The target is the EfeO-type cupredoxin-like domain-containing protein from Sphingomonadales.

Target sequence: MARGTLLLMAAGLALLPPSSTFGAASIAYAAAPKVHTVVMDKMKFGPVPKNIRAGDTILWVNRDMFRHTATARDKSFNIDLPAGKSGKTVIRKSGKIPFYCIFHPGMKGQLVVAK

Starting binder sequence: QMNEMFQQQFDEFLEFMRGNKVSAEKARFAIERAVAAYPGADPRLVRRNRRALEQKLREKAAQ

Modelled complex:
């Protein structure tokens, strides 16, 4: 008659390491690209926003009764807007970017674009 | 070159007026800003275009 001794060696519930996903990236603190508005009216560009960064968009709004362009002196953008129309330019370059209307020589402005 | 640019802008302005509501006050103000933008334009051309604007404003007021 063999008496079987049941030896339970079941302390093997070792804590598995917590399921750590190392793929959690730090939250990016870079601001999302913004849209800035510049109005064209009365043969002038309106106020140019001060917080433009490279990658932001300019919404040009021609509220005037004449066709206008916003043409960068360095040729980095050129948008041509019939009277009453609007259009967008993505700004890729940082620095000071003088711009003007091709049709109206005294109509000019400047973007100041942070990196 | 100045006369041609001024005349092109004036013609486009009149076309804008055909498709849009523009008050007589705004139209007169706009043409004077356009004239100021082309200081070398022929005075006879400027006068002709001013007359053409006033004629168009008259026609619109009669309707």
């Amino acid at each position: 008659m063999a008496r079987g001794t049941l030896l339970l060696m079941a302390a093997g519930l070792a804590l598995l390491p917590p399921s750590s996903t190392f793929g959690a990236a730090s939250i990016a603190y870079a601001a999302a690209p913004k849209v800035h508005t510049v109005v064209m009216d009365k043969m002038k560009f309106g106020p140019v926003p001060k917080n433009i960064r490279a990658g932001d968009t300019i919404l040009w709004v021609n509220r005037d009764m004449f066709r206008h362009t916003a043409t960068a002196r360095d040729k980095s953008f050129n948008i041509d807007l019939p009277a009453g129309k609007s259009g967008k330019t993505v700004i890729r370059k940082s620095g000071k970017i003088p711009f003007y209307c091709i049709f109206h020589p005294g109509m000019k402005g400047q973007l100041v674009v942070a990196k | 070159q100045m006369n041609e640019m001024f005349q092109q802008q004036f013609d486009e302005f009149l076309e804008f007026m055909r498709g849009n509501k523009v008050s007589a006050e705004k139209a007169r103000f706009a043409i004077e800003r356009a004239v100021a933008a082309y200081p070398g334009a022929d005075p006879r051309l400027v006068r002709r275009n001013r007359r053409a604007l006033e004629q168009k404003l008259r026609e619109k007021a009669a309707q």

All structures and outcomes here are computed, not measured: each design is judged by the interface in its predicted complex.

The first candidate makes the replacement K26→L in helix 2 of the binder, where the lysine lies against target M65. It ranks lower than the starting design, and the binder can no longer be placed reliably on the target. Leucine looks like a natural partner for methionine, but lysine may suit this spot because it combines a flexible hydrocarbon stem with a charged tip that can stay in water.

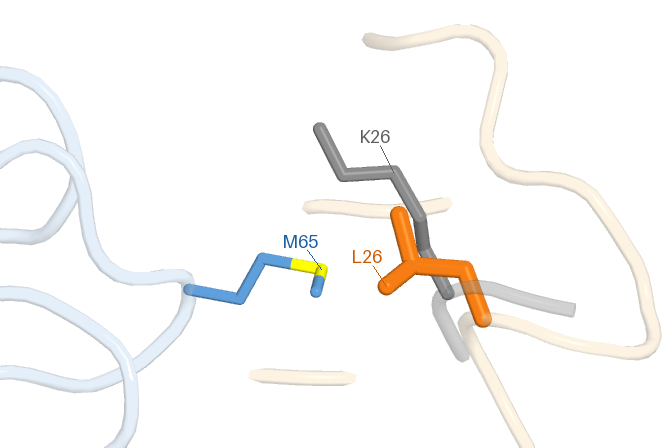
K26→L beside target M65, with the old side chain in gray, the new one in orange and target residues in blue. Dashes in these pictures mark polar contacts in a single prediction; only those that persist from model to model count as bonds in the text.

Again from the starting design, A37→V enlarges a helix 2 alanine that only grazes target H104. The replacement is predicted to be deleterious, and no dependable binding geometry emerges. Valine branches right next to the backbone and favors helices less than alanine does, so either crowding or a less stable helix could be responsible.

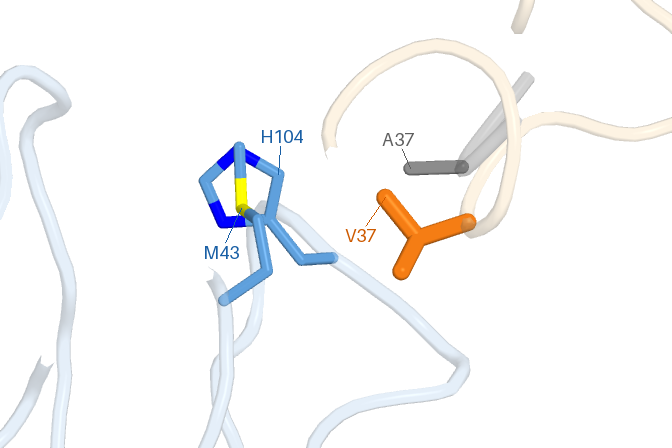
A37→V, shown with target M43 and H104.

Binder E12, in helix 1, rests against target R67 and forms a salt bridge with it. With E12→P, predicted affinity decreases, and the arrangement of the complex becomes uncertain. Proline has no charge to pair with arginine and lacks the backbone NH needed for a helical hydrogen bond. Both probably matter, though this candidate cannot separate them.

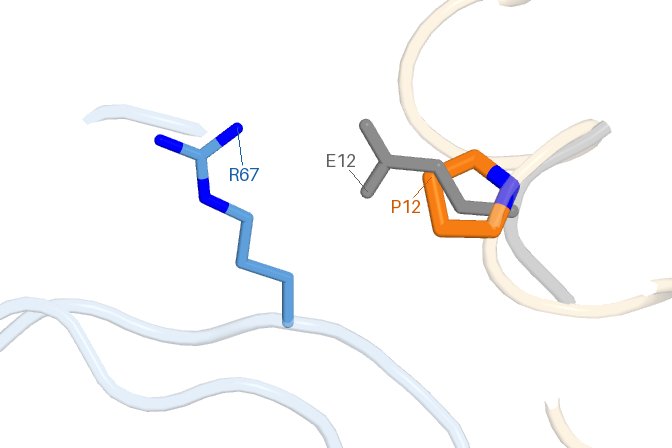
E12→P next to target R67.

F13→Y adds a hydroxyl to a helix 1 ring that contacts target M65 and F66. This candidate ranks below the starting design and has no well-defined position on the target. A plausible reason is that a hydroxyl among nonpolar side chains gives up its water without finding a hydrogen-bond partner in return.

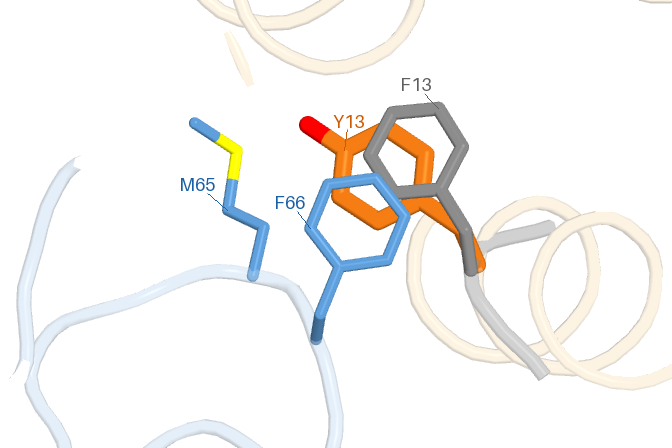
F13→Y laid onto the earlier design's pose, with target M65 and F66.

K26→W puts a large aromatic side chain in place of the binder lysine that touches target M65. The modelled interaction gets weaker, so the starting design remains the best design so far. As with leucine, the prediction is too uncertain to assign new contacts. Two differently shaped hydrophobic residues both do worse here, which suggests that lysine's charge or flexibility is useful.

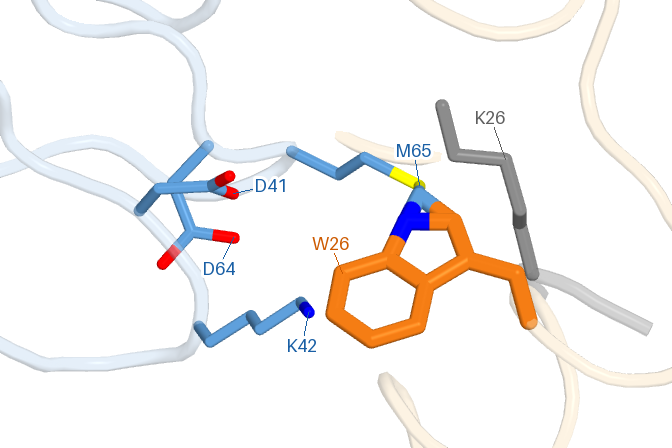
K26→W among target D41, K42, D64 and M65.

Next is A34→L, at a helix 2 alanine in contact with target F66. Predicted affinity increases greatly, and this candidate becomes the best design so far. Leucine keeps the F66 contact and also reaches target M43. It likely fills space that alanine's methyl group leaves empty, burying more nonpolar surface while remaining well suited to a helix. L34 is carried forward.

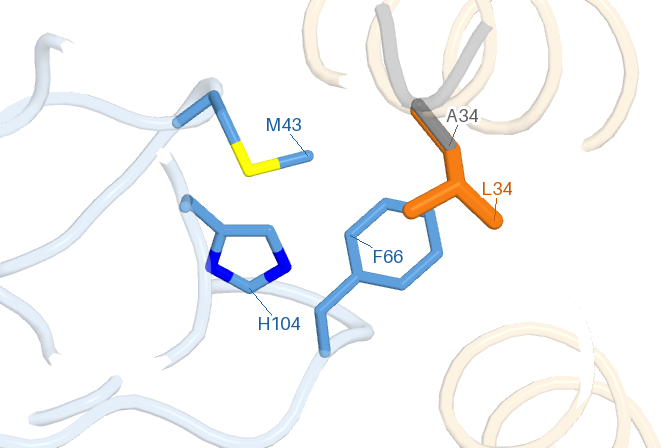
A34→L with target M43, F66 and H104.

On that new background, V22→L lengthens a residue in the loop between binder helices 1 and 2, where valine touches target M65. The candidate ranks far lower and is set aside. Leucine still touches M65, so the contacts alone do not explain the loss. Perhaps the loop cannot accommodate the longer side chain without shifting.

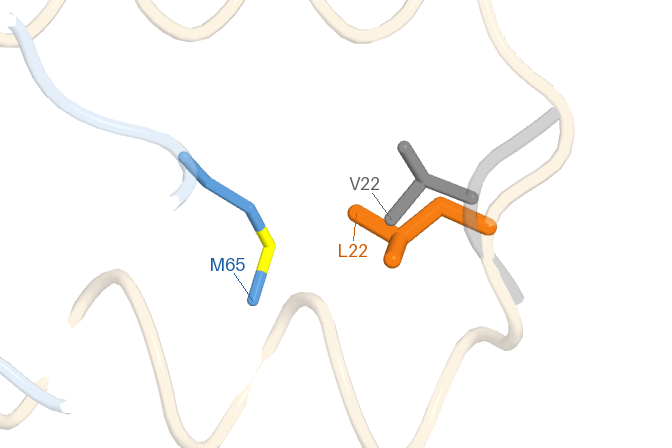
V22→L beside target M65.

Y38, in the binder loop after helix 2, hydrogen-bonds to the backbone of target F103 and leans on target H104. The replacement Y38→W is predicted to be harmful. Tryptophan makes contact with F103, but the hydrogen bond and the H104 contact are both gone. Tyrosine seems to offer a geometry that the larger ring cannot reproduce, with a hydroxyl at its tip in reach of the target backbone.

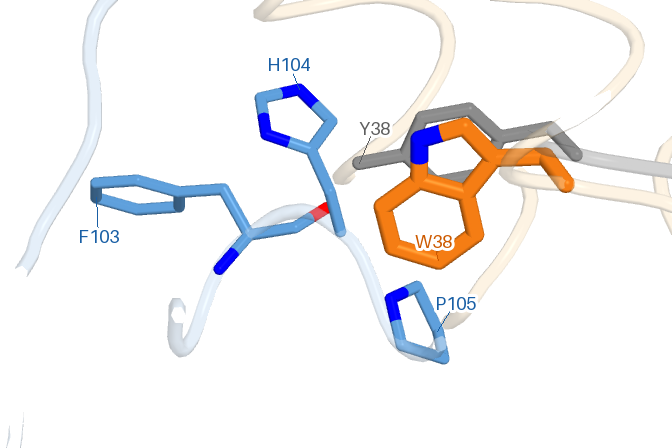
Y38→W with target F103, H104 and P105.

L34→Y exchanges the binder leucine that contacts target M43 and F66 for an aromatic residue. The modelled interaction gets much weaker, and leucine stays. Tyrosine reaches the same two target residues, but binder A30, one helical turn away, loses its contact with F66. The longer, more rigid side chain may prop helix 2 away from the surface. A residue can thus keep its own partners while costing a neighbor one.

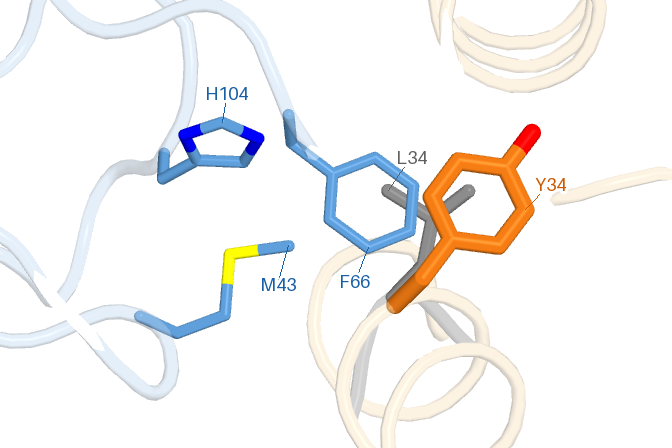
L34→Y, shown with target M43, F66 and H104.

In helix 1, binder F16 lies against target M65 and A83. The candidate with F16→V ranks lower than the best design so far. Valine retains both partners, and binder K26 picks up a contact with M65, as it had in the starting design. The small side chain probably covers this patch less fully than a phenyl ring does, and it is also less at home in a helix.

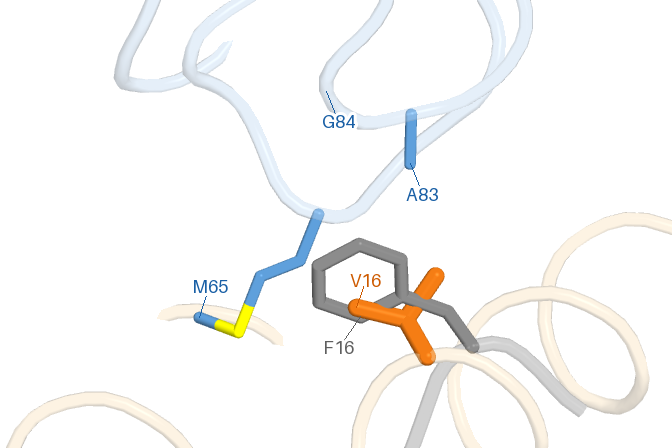
F16→V near target M65, A83 and G84.

Q9→W replaces a helix 1 glutamine that touches target F103 and hydrogen-bonds to target H104. Predicted affinity decreases sharply, with no trustworthy placement of the binder. Glutamine's slim amide can either donate or accept a hydrogen bond, which makes it a versatile partner for histidine. Tryptophan likely forfeits that bond and adds more bulk than the site can take.

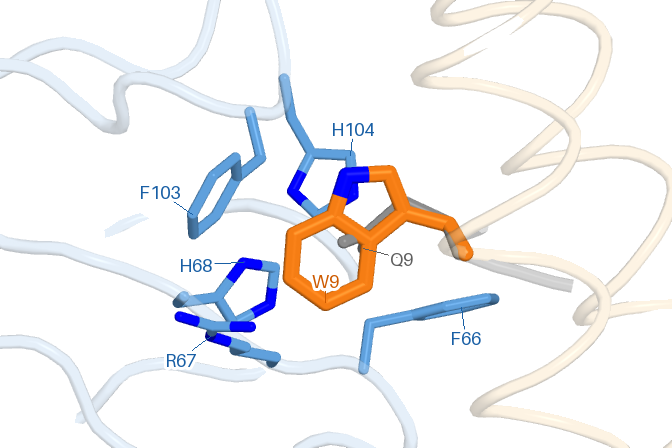
Q9→W amid target F66, R67, H68, F103 and H104.

Binder R33, in helix 2, lies alongside target K42, and R33→S makes it short and uncharged. This is predicted to be strongly deleterious. Serine loses the K42 contact and only brushes target M43. Removing a positive charge near a lysine might seem attractive, but arginine's long side chain apparently supplies packing that outweighs any repulsion. Serine's weaker preference for helices may add to the cost.

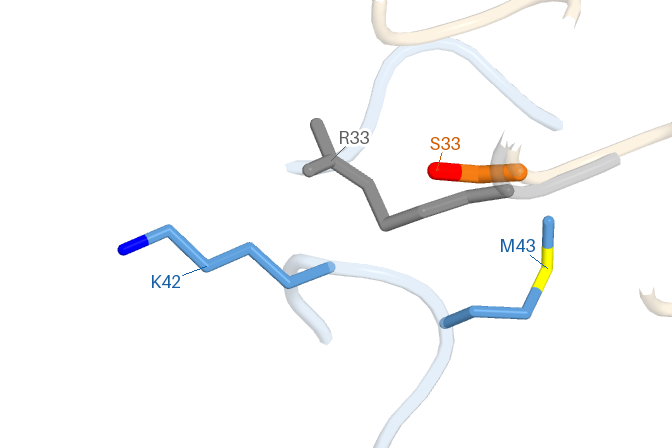
R33→S with target K42 and M43.

A30→I adds nonpolar bulk where a helix 2 alanine meets target M65 and F66. The candidate ranks far below the best design so far, and the prediction does not settle on a binding mode. The helix probably runs so close to these target side chains that a methyl group fits and a branched isoleucine does not.

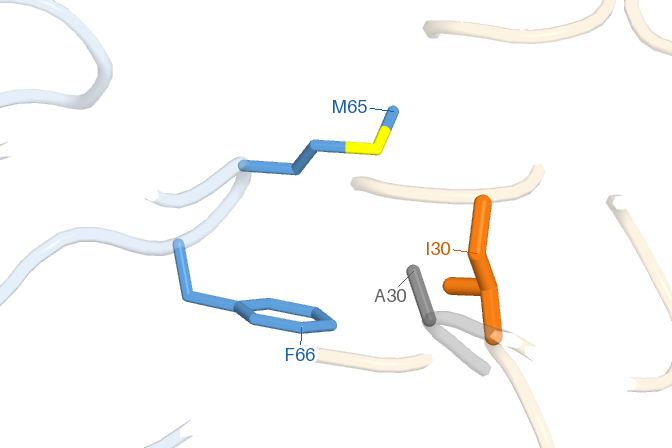
A30→I beside target M65 and F66.

At the same binder position, A30→F offers target M65 and F66 a flat ring in place of the methyl group they touch. The modelled interaction becomes far weaker, and again no reliable complex is obtained. Aromatic rings often pair well with methionine and phenylalanine, but that requires room, which seems to be lacking here.

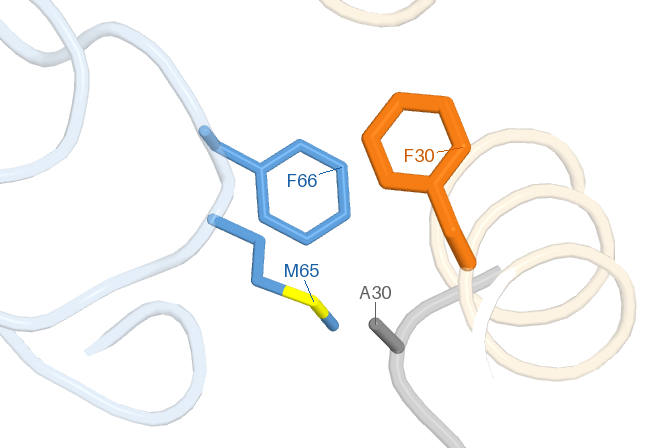
A30→F, shown with target M65 and F66.

L34→G removes the binder side chain that spans target M43 and F66. Predicted affinity decreases by a large margin, and the binder's location on the target becomes unclear. Glycine presumably leaves the hydrophobic patch uncovered, and its flexible backbone may loosen helix 2 as well.

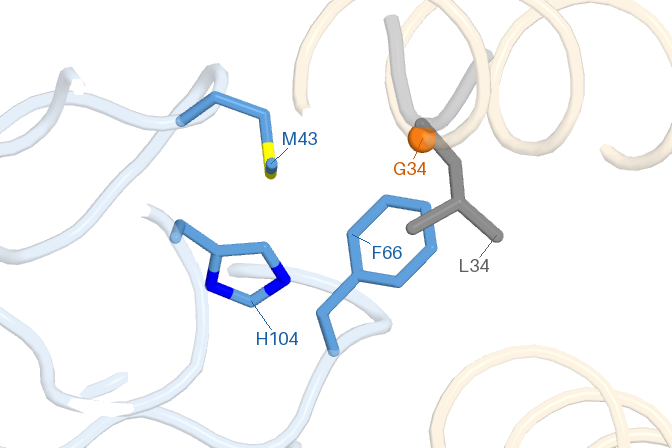
L34→G near target M43, F66 and H104.

With A30→L, the binder alanine facing target M65 and F66 becomes a residue that branches farther from the backbone than isoleucine and forms helices readily. The replacement is predicted to be very harmful, and it too yields no credible docked arrangement. Three larger side chains of different shapes now give the same result, pointing to size as the likely problem. A30 is retained.

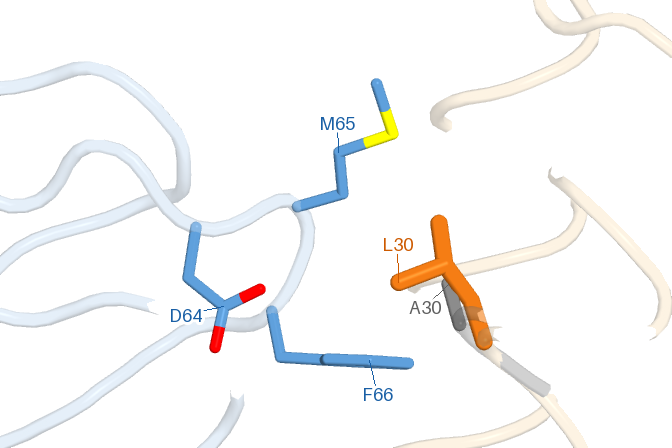
A30→L with target D64, M65 and F66.

L34→H puts a compact polar ring where the binder leucine meets target M43 and F66. It ranks lower, leaving the best design so far unchanged. Histidine keeps the F66 contact but loses M43, while binder Q9 trades its hydrogen bond to target H104 for one to the backbone of target R67. Taken together, the variants at position 34 suggest a need for a medium-sized nonpolar group: glycine and alanine appear too small, tyrosine too large, and histidine too polar or poorly shaped.

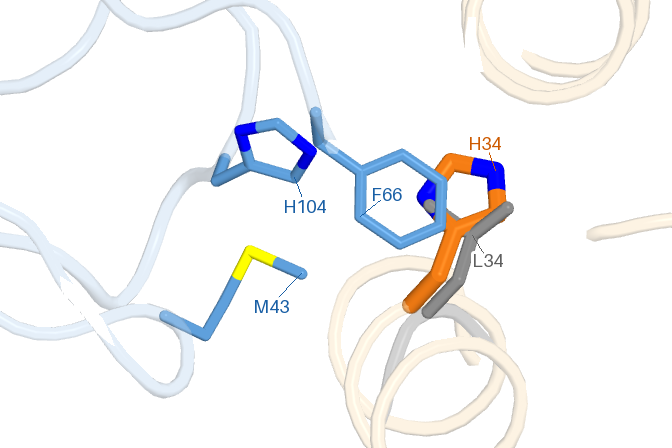
L34→H beside target M43, F66 and H104.

F29→E swaps an aromatic ring for a negative charge at a helix 2 position with no consistent target contact. The replacement is predicted to be beneficial, and it joins L34 in the best design so far. Glutamate makes no lasting contact either, so direct interactions do not account for the gain. It may suit a water-facing position better than phenylalanine, or steady the helix by pairing with binder K26 or R33, each about a turn away.

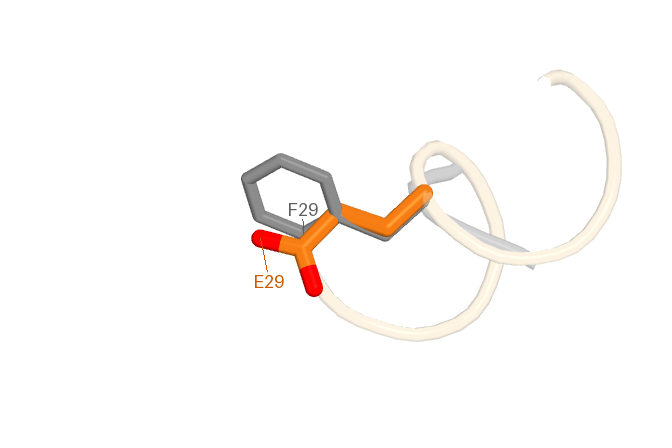
F29→E in the binder, with no target residue near enough to be drawn.

Starting from the design with L34 and E29, M17→L changes a helix 1 methionine that has no regular partner on the target. Predicted affinity increases, and the replacement is kept. Leucine likewise forms no persistent target contact, leaving the cause open. One possibility is that this less flexible side chain improves the binder's internal packing and helps hold nearby binder F13 and F16 in position.

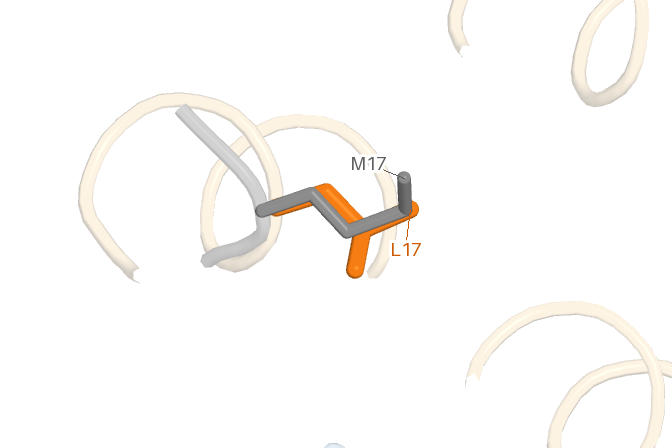
M17→L in the binder, with no target residue close enough to show.

The best design overall is M17→L + F29→E + A34→L, which ranks far higher than the starting design and has a confidently predicted interface.

Final binder sequence: QMNEMFQQQFDEFLEFLRGNKVSAEKAREAIERLVAAYPGADPRLVRRNRRALEQKLREKAAQ

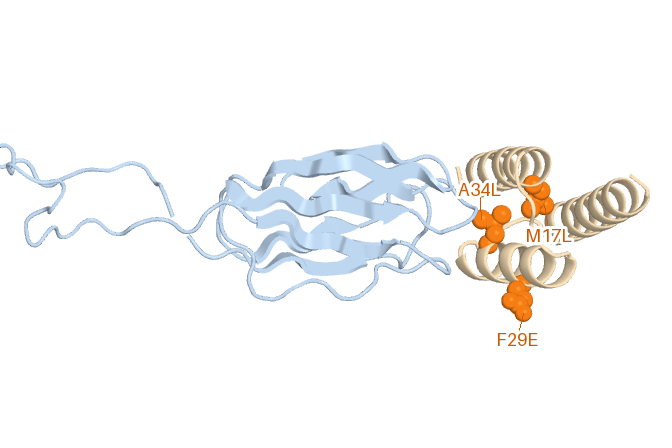
The whole final complex, with the target in pale blue, the binder in pale orange and the side chains of M17→L + F29→E + A34→L as orange spheres.

The predictions favor a binder that fits closely over the nonpolar loop residues M43, M65 and F66 of the target. On helix 2, this means leucine at position 34 to reach both M43 and F66, and a small alanine at position 30 against M65 and F66. Binder F13 covers that same pair from helix 1, binder F16 spans target M65 and A83, and binder V22 meets M65 from the loop. Shape appears to count as much as hydrophobicity, since even the conservative replacements F13→Y and V22→L lower predicted affinity.

Around this patch, the predictions favor specific polar partners: binder Q9 hydrogen-bonded to target H104, binder Y38 hydrogen-bonded to the backbone of target F103, and binder E12 in a salt bridge with target R67. The long arginine at binder position 33 is preferred over serine, and in the final complex it lies against target K42 and M43 despite the lysine's like charge. Binder A37 sits against target H104 and is preferred over valine, while binder M5, which is not varied, contacts target F103. Outside the direct contacts, leucine at binder position 17 and glutamate at 29 are predicted to help, possibly by supporting the fold.

In the binder, the predictions argue against added bulk at positions 22, 30 and 37, tiny or aromatic residues at 34, and shortened side chains at 16 and 33. They also disfavor hydrophobic replacements for K26, proline in place of E12, and tryptophan in place of the hydrogen-bonding residues Q9 and Y38.